Researcher: The target is a class I SAM-dependent methyltransferase from Bacillaceae, possibly just one domain, and the binder is a nanobody.

Target: MGALQPGMDIHGSRSFGKDAKDCAEKAVQLDRQNRVNLIHGTIEDLPQLDFKFDAASCILVLHFVYELEAKLNLLRTVKANLKPGAPFVVVSAYGDRDGMELQDRLSIWKSFWLDAGHPQTNVDEMVNSRMMSLSFLPEAEIEQLLTEAVFRKVTRFFSTVLMAGWICHAE

Starting nanobody: QVQLQESGGGLVQAGGSLRLSCAASGSTLSDYFMGWYRQAPGKQRELVAVIFRGRTNYADSVKGRFTISRDNAKNTVYLQMDSLRPEDTAVYYCNAFASFDDIDDYWGQGTQVTVSS

Computed backbone of the complex, before any changes:
């Protein structure tokens, strides 16, 4: 079983840390188990094509698309290039920036650095800078964006301290 | 080892403009998150703007007035500051980091911006 049709792969996001890399590797491993073909590049590099792809992934990209309308346009562009029923995997940071659930997860993340002996102020500054560099949406809003872009069977299949992964299918 | 050097600060009247530069050496920073922070006397350092591969985000207090940009050929990040207010008076620091899981950031020494009323 080789690559039967071109897939889309979003490799433009290389700024993720060890936890982000681990999530990307896990999602890529799952893609291989589901027989997915990938094309390396960003969504902006995807030409107008006269055929559609068997599968796609958007791994660690969505949270760098800061405007909500731009996120939706990216997802719609992916949808438009997929065959009906094709699987789509999304891995992104998630949460309500002002909500307790995200703050609890951030406290866990800070504790790893504090336990390693880093000063409280350095850990707080690092976490704050990282949080300002990502665009967070609650899980429900990410799932709503996928549904609005006409994906179905939206299922969250894993999470880490900062990230979660969804699989869905183009309609 | 990455080293960052800010420049372009100075004294300016309210409503004026300044352009800060952050020149990097020791590594190519095209894949780094780059940002500007500022610290006013007696206050904590706060994020002003961040850029990653052409995507930008801003603190609410500067949105619409400040623009961050990057020139990868010159390994330099800029902060264009327009419509300056006395409350923008601070030391401005350039910051870079390669990975969210890495505690190690690179910081410049800072450049003073003073906005007189």
């Amino acid at each position: 079983m080789g690559a039967l049709q071109p897939g889309m792969d979003i490799h433009g996001s290389r700024s993720f840390g060890k936890d982000a890399k681990d999530c990307a590797e896990k999602a890529v491993q799952l893609d291989r188990q589901n027989r997915v073909n990938l094309i390396h590049g960003t969504i902006e590099d995807l030409p107008q094509l006269d055929f559609k792809f068997d599968a796609a992934s958007c791994i660690l990209v969505l949270h760098f698309v800061y405007e909500l309308e731009a996120k939706l346009n990216l997802l719609r562009t992916v949808k438009a290039n997929l065959k009906p029923g094709a699987p789509f995997v999304v891995v992104s940071a998630y949460g309500d920036r002002d909500g307790m659930e995200l703050q609890d997860r951030l406290s866990i993340w800070k504790s790893f650095w504090l336990d390693a002996g880093h000063p409280q102020t350095n850990v707080d500054e690092m976490v704050n800078s990282r949080m300002m560099s990502l665009s967070f949406l609650p899980e429900a809003e990410i799932e709503q964006l996928l549904t609005e872009a006409v994906f179905r069977k939206v299922t969250r299949f894993f999470s880490t301290v900062l990230m979660a992964g969804w699989i869905c299918h183009a309609e | 080892q990455v080293q960052l050097q800010e420049s372009g600060g100075g004294l300016v009247q309210a409503g004026g403009s300044l352009r800060l530069s952050c020149a990097a050496s020791g590594s190519t920073l095209s894949d780094y998150f780059m940002g500007w922070y500022r610290q006013a006397p007696g206050k904590q350092r706060e994020l002003v703007a961040v850029i990653f591969r052409g995507r930008t985000n801003y603190a609410d207090s500067v949105k619409g007035r400040f623009t961050i940009s990057r020139d990868n050929a010159k390994n330099t990040v800029y902060l264009q500051m327009d419509s300056l207010r006395p409350e923008d008076t601070a030391v401005y620091y350039c910051n870079a980091f390669a990975s969210f899981d890495d505690i190690d950031d690179y910081w410049g020494q800072g450049t003073q911006v003073t906005v007189s009323s």

Where is the site?

Modeller: On a surface made mostly of helices and loops. The target's Phe64 and its stretch from Ser129 to Leu134 meet the nanobody's three CDR loops and part of its framework. Numbering is sequential along each chain, with no antibody scheme. All structures and binding effects here are computed estimates, untested by experiment.

Researcher: The starting nanobody is our template, the design to beat. What do F33M in CDR1 and N57Y in CDR2 do?

Modeller: This design is expected to be a weaker binder. In the template, Phe33 rests against the target's Phe64, while Asn57 contacts its Tyr66 and hydrogen-bonds to its Met132 backbone. The variant cannot be placed reliably, so its contacts are unknown.

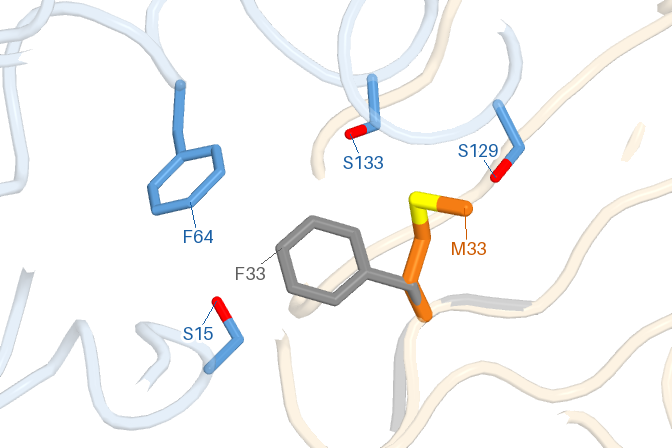
F33M laid onto the template's pose near the target's Phe64 and Ser133, with the old side chain gray, the new one orange and target residues blue. These views use one predicted model apiece and draw its polar contacts as dashes; the text counts only contacts that most of the models share.

Researcher: What about R55L in CDR2 with D101R in CDR3?

Modeller: It comes out behind in the prediction. The binder shifts, and Leu55 keeps the target's Phe64 but trades Val65 for Ile39 and His40. Asp101 lay against the target's Gly17, whereas Arg101 only grazes Met1, Gly2 and Trp113. Either mutation could be responsible.

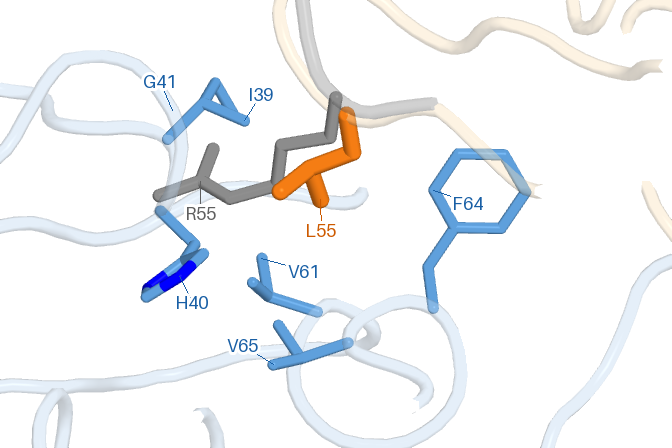
R55L near the target's Ile39, His40 and Phe64, with the old binder laid onto the new pose.

Researcher: And F97L with I103T, both in CDR3?

Modeller: Binding is far less likely, by the model, and no trustworthy pose emerges. Phe97 lay along the target's Arg130, and Ile103 sat among its Trp113, His118, Val123 and Met126. A small, polar threonine probably suits that largely hydrophobic patch poorly, though losing the ring at 97 may also matter.

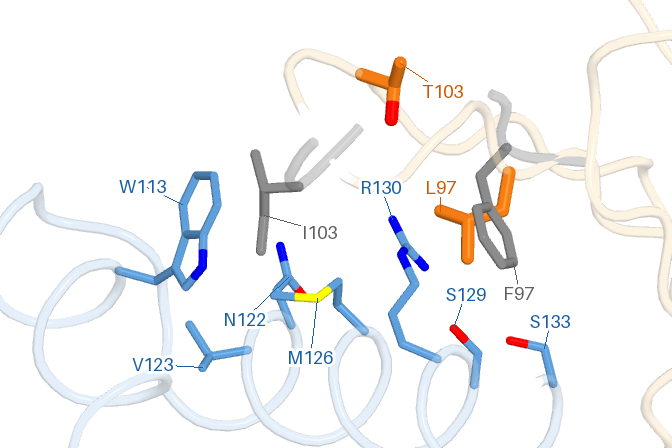
I103T and F97L laid onto the template's pose near the target's Trp113, Met126 and Arg130.

Researcher: What happens with D101K and D105A in CDR3?

Modeller: The prediction is about level, so the template stays. Lys101 leaves the target's Gly17 and brushes Trp109 and Trp113. Ala105 gives up the salt bridge to the target's Arg130, while the shifted binder's Tyr37 gains a hydrogen bond to the Glu125 backbone. The bridge seems dispensable, at least in this combination.

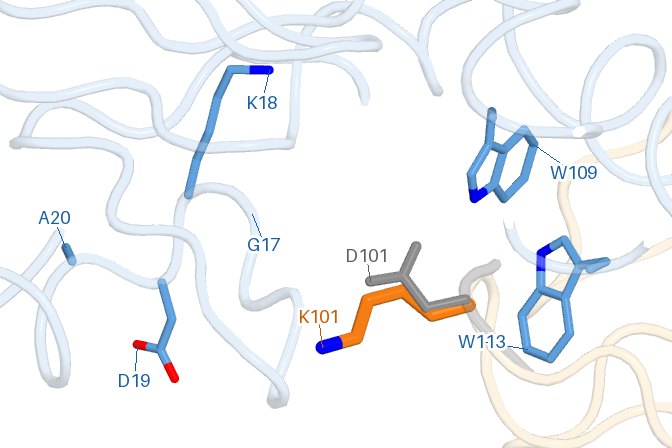
D101K with the target's Gly17, Trp109 and Trp113.

Researcher: How do F52L in CDR2 and S99R in CDR3 fare?

Modeller: Expected binding hardly changes. Leu52 meets the target's Phe64 as Phe52 did, suggesting that a sizeable aliphatic side chain can serve there. Ser99 hydrogen-bonded to the target's Gly17 and Arg130, while Arg99, in a shifted pose, lies against Ala3 instead. Neither mutation is kept.

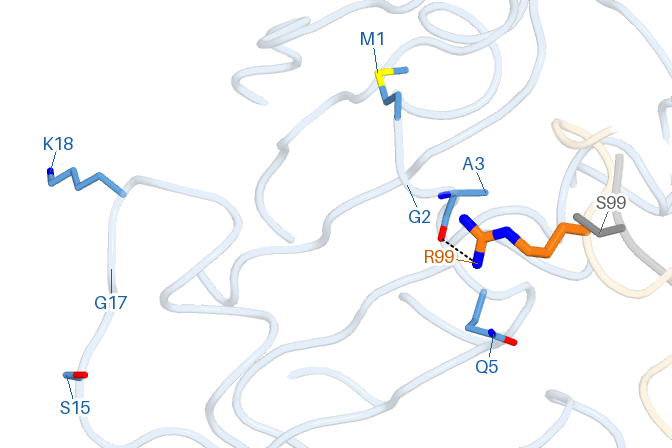
S99R near the target's Ala3 and Gly17.

Researcher: What of F97E with F100R, in CDR3?

Modeller: These are expected to hurt badly, and the model finds no dependable pose. Both rings lay against the target's Arg130, and Phe100 also reached Phe64, Ser133 and Leu134. Charges are costly to bury in such surroundings, which may explain the result.

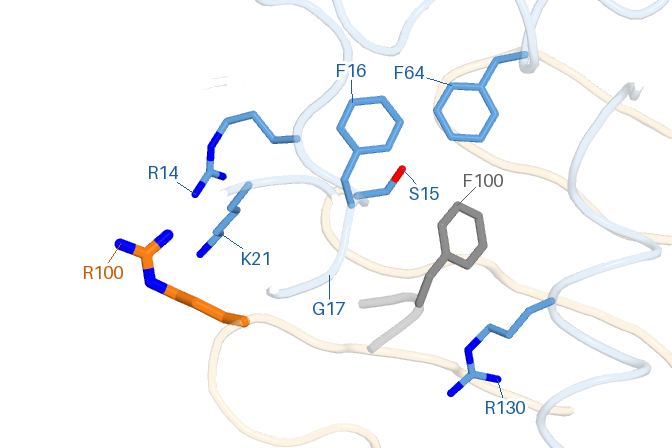
F100R laid onto the template's pose near the target's Phe64 and Arg130.

Researcher: And T56A in CDR2 with F100D?

Modeller: The design falls behind in the prediction, with its placement uncertain. Thr56 only skimmed the target's Tyr66, so I suspect the loss of Phe100. Aspartate might seem a partner for the target's Arg130, but it cannot replace a ring's hydrophobic contact with Phe64 and Leu134.

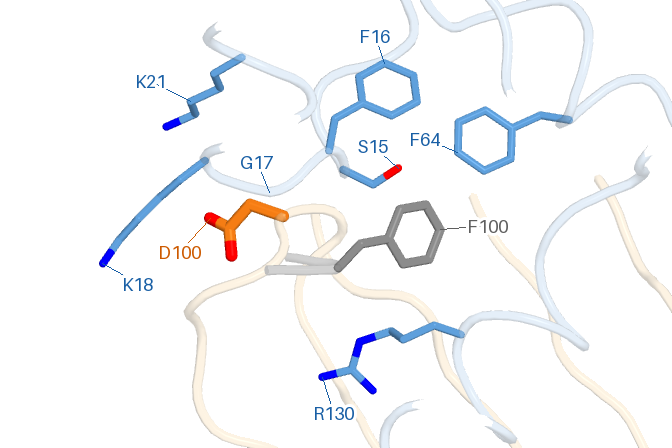
F100D laid onto the template's pose beside the target's Phe64 and Arg130.

Researcher: What about R53N in CDR2 with F97Q?

Modeller: It is about as likely to bind as the template, by the model, and is not kept. Arg53 had no stable contact, and Asn53 just brushes the target's His40, Gly41 and Thr42. Gln97 still lies along the target's Arg130 and adds a hydrogen bond to Ser129, perhaps offsetting the lost ring and the contacts shed as the binder shifts.

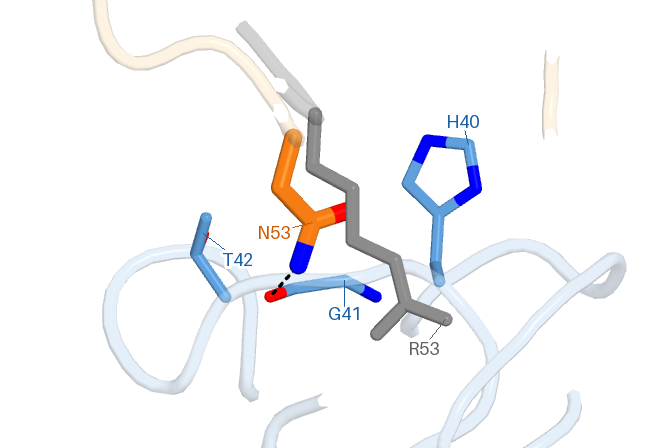
R53N near the target's His40, Gly41 and Thr42, with the old binder laid onto the new pose.

Researcher: How about F33Q with D101Y?

Modeller: The modelled interface improves greatly, and this becomes the template. Gln33 keeps the contact with the target's Phe64 and adds hydrogen bonds to Tyr66 and Ser133, which phenylalanine's side chain cannot make. Tyr101 leaves the target's Gly17 and only grazes Trp113. As the binder shifts, its framework Tyr37 gains a hydrogen bond to the Ser129 backbone, while Asn57 loses its bond to Met132. Gln33 offers the clearer explanation, but the two mutations are not separated.

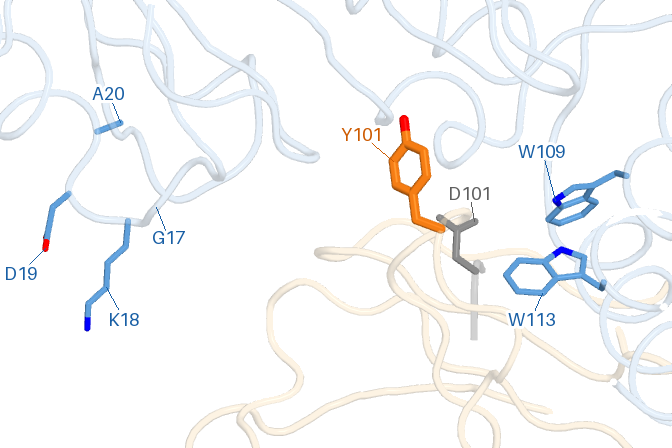
D101Y with the target's Gly17, Trp109 and Trp113.

Researcher: On that template, what do R55Y and D102Q in CDR3 do?

Modeller: The result is expected to be a stronger binder and takes over as template. Arg55 was lying against the target's Val65 and Tyr66. Tyr55 keeps Val65 and reaches Ala70 and Leu74, a nonpolar patch that plausibly suits a ring better than a charge. Gln102 retains Asp102's backbone hydrogen bond to the target's Arg130. The pose moves, costing Gln33 its bond to Tyr66.

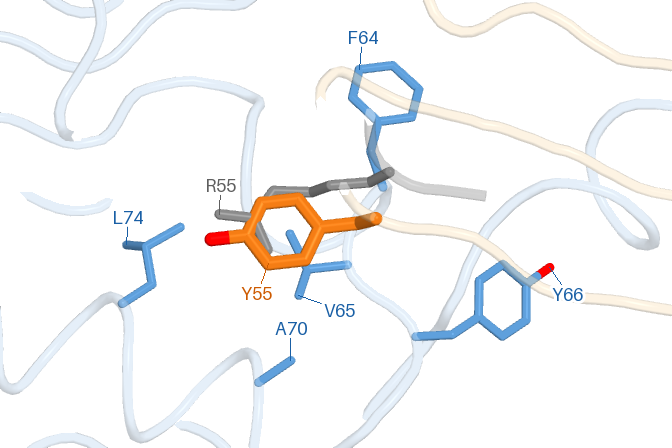
R55Y with the target's Val65, Ala70 and Leu74.

Researcher: What about F52V with F97V?

Modeller: The modelled interface deteriorates sharply. In this template, Phe52 touches the target's Val61 and Phe64, and Phe97 spans Phe64, Arg130 and Leu134. Val52 retains only Phe64 and Val97 only Arg130, and the shifted Tyr55 loses Ala70. Valine is probably too short at one or both positions.

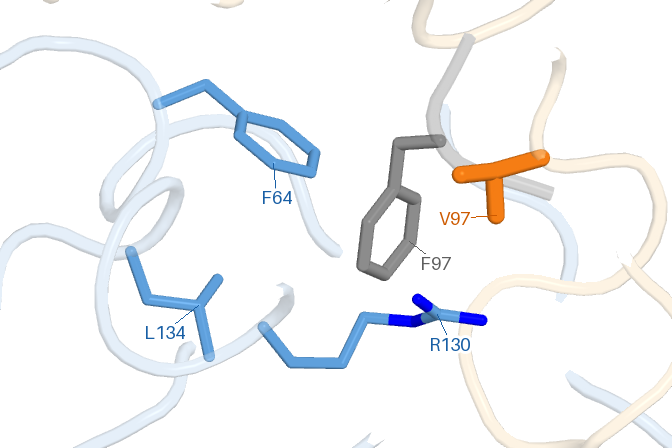
F97V with the target's Phe64, Arg130 and Leu134.

Researcher: And D31N in CDR1 with I103F?

Modeller: Neither design comes out clearly ahead in the prediction, so the template stands. Asp31 had no lasting contact, and Asn31 merely skims the target's Pro6. Phe103 keeps isoleucine's partners and adds Trp109 and Asn122, but the binder shifts, and Ser99 and Gln102 lose their backbone bonds to the target's Arg130. The patch seems to accept a larger side chain without net gain.

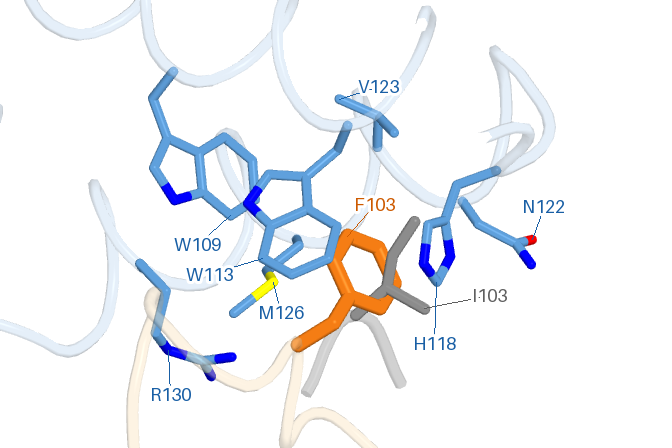
I103F among the target's Trp109, Trp113, His118 and Met126.

Researcher: What does R53N do alongside F97Y?

Modeller: That pair is expected to hurt. Position 53 makes only glancing contacts before and after. Tyr97 stays on the target's Arg130 and hydrogen-bonds to Ser133, but loses Phe64 and Leu134, while the binder's Gln33 loses its own bond to Ser133. The added hydroxyl may be competing for that partner.

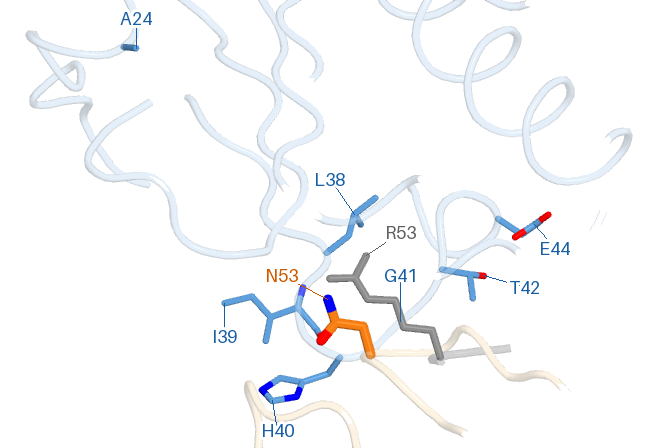
R53N near the target's Leu38, Ile39, Gly41 and Thr42.

Researcher: How do D31V and Q102V compare?

Modeller: Predicted binding is essentially unchanged, and so is the template. Val31, like Asp31, has no steady partner. Val102 makes the same hydrogen bond to the target's Arg130 as Gln102. That bond uses the binder's backbone, which probably explains why the side chain matters little.

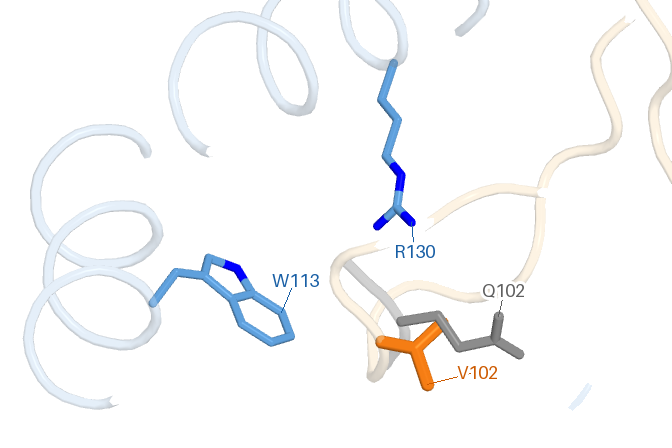
Q102V near the target's Trp113 and Arg130.

Researcher: And Q33A with Y101L?

Modeller: This design is less likely to bind, by the model. Ala33 still touches the target's Phe64 but cannot hydrogen-bond to Ser133. In this template Tyr101 bonds to the target's Gly2 backbone, whereas Leu101 only brushes Trp109, Trp113 and Met163. The pose shifts, and either lost bond could contribute.

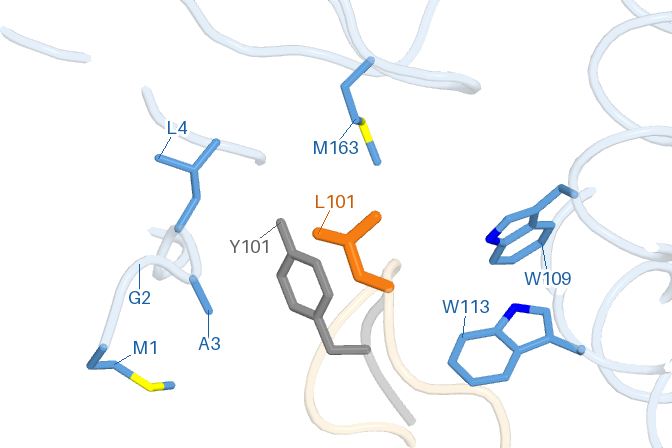
Y101L near the target's Gly2, Trp109, Trp113 and Met163.

Researcher: Which design is best overall?

Modeller: The one carrying F33Q, R55Y, D101Y and D102Q. It is predicted to bind far better than the start, with a confidently modelled interface.

Final nanobody: QVQLQESGGGLVQAGGSLRLSCAASGSTLSDYQMGWYRQAPGKQRELVAVIFRGYTNYADSVKGRFTISRDNAKNTVYLQMDSLRPEDTAVYYCNAFASFYQIDDYWGQGTQVTVSS

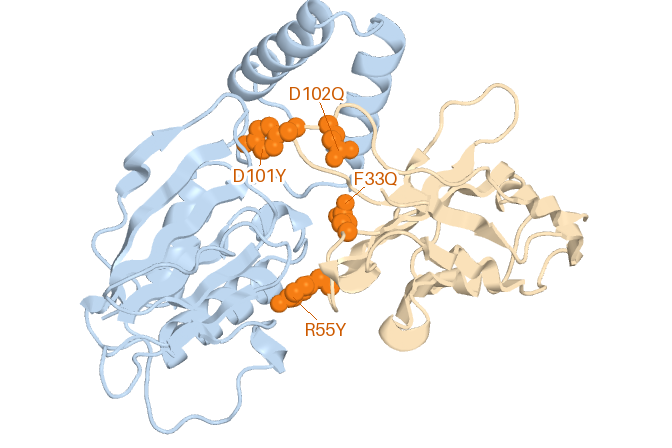
The final complex, with the target pale blue, the binder pale orange and side chains that differ from the start as orange spheres.

Researcher: So what does this target want from a binder?

Modeller: The predictions favor a hydrophobic centre edged with hydrogen bonds, though paired mutations make each position's role an inference. In the binder, they favor Phe97 against the target's Phe64, Arg130 and Leu134, and Phe100, which ends up among His63, Trp109, Leu134, Leu162 and Met163. They favor isoleucine or phenylalanine at 103 for the Trp113 patch, and a sizeable nonpolar residue at 52 beside Phe64.

Around that centre, the preferred residues are Gln33 bonding to the target's Ser133, Tyr55 reaching Ala70 and Leu74, and Tyr101 near Gly2. The binder's framework Tyr37 holds the target's Ser129 and Met132, and its CDR3 backbone holds Arg130. Positions 31 and 102 look tolerant.

The predictions argue against charges at 97 or 100, valines at 52 and 97 together, and threonine at 103 paired with leucine at 97. Even tyrosine at 97 falls behind, and glutamine there only draws level, on the starting template.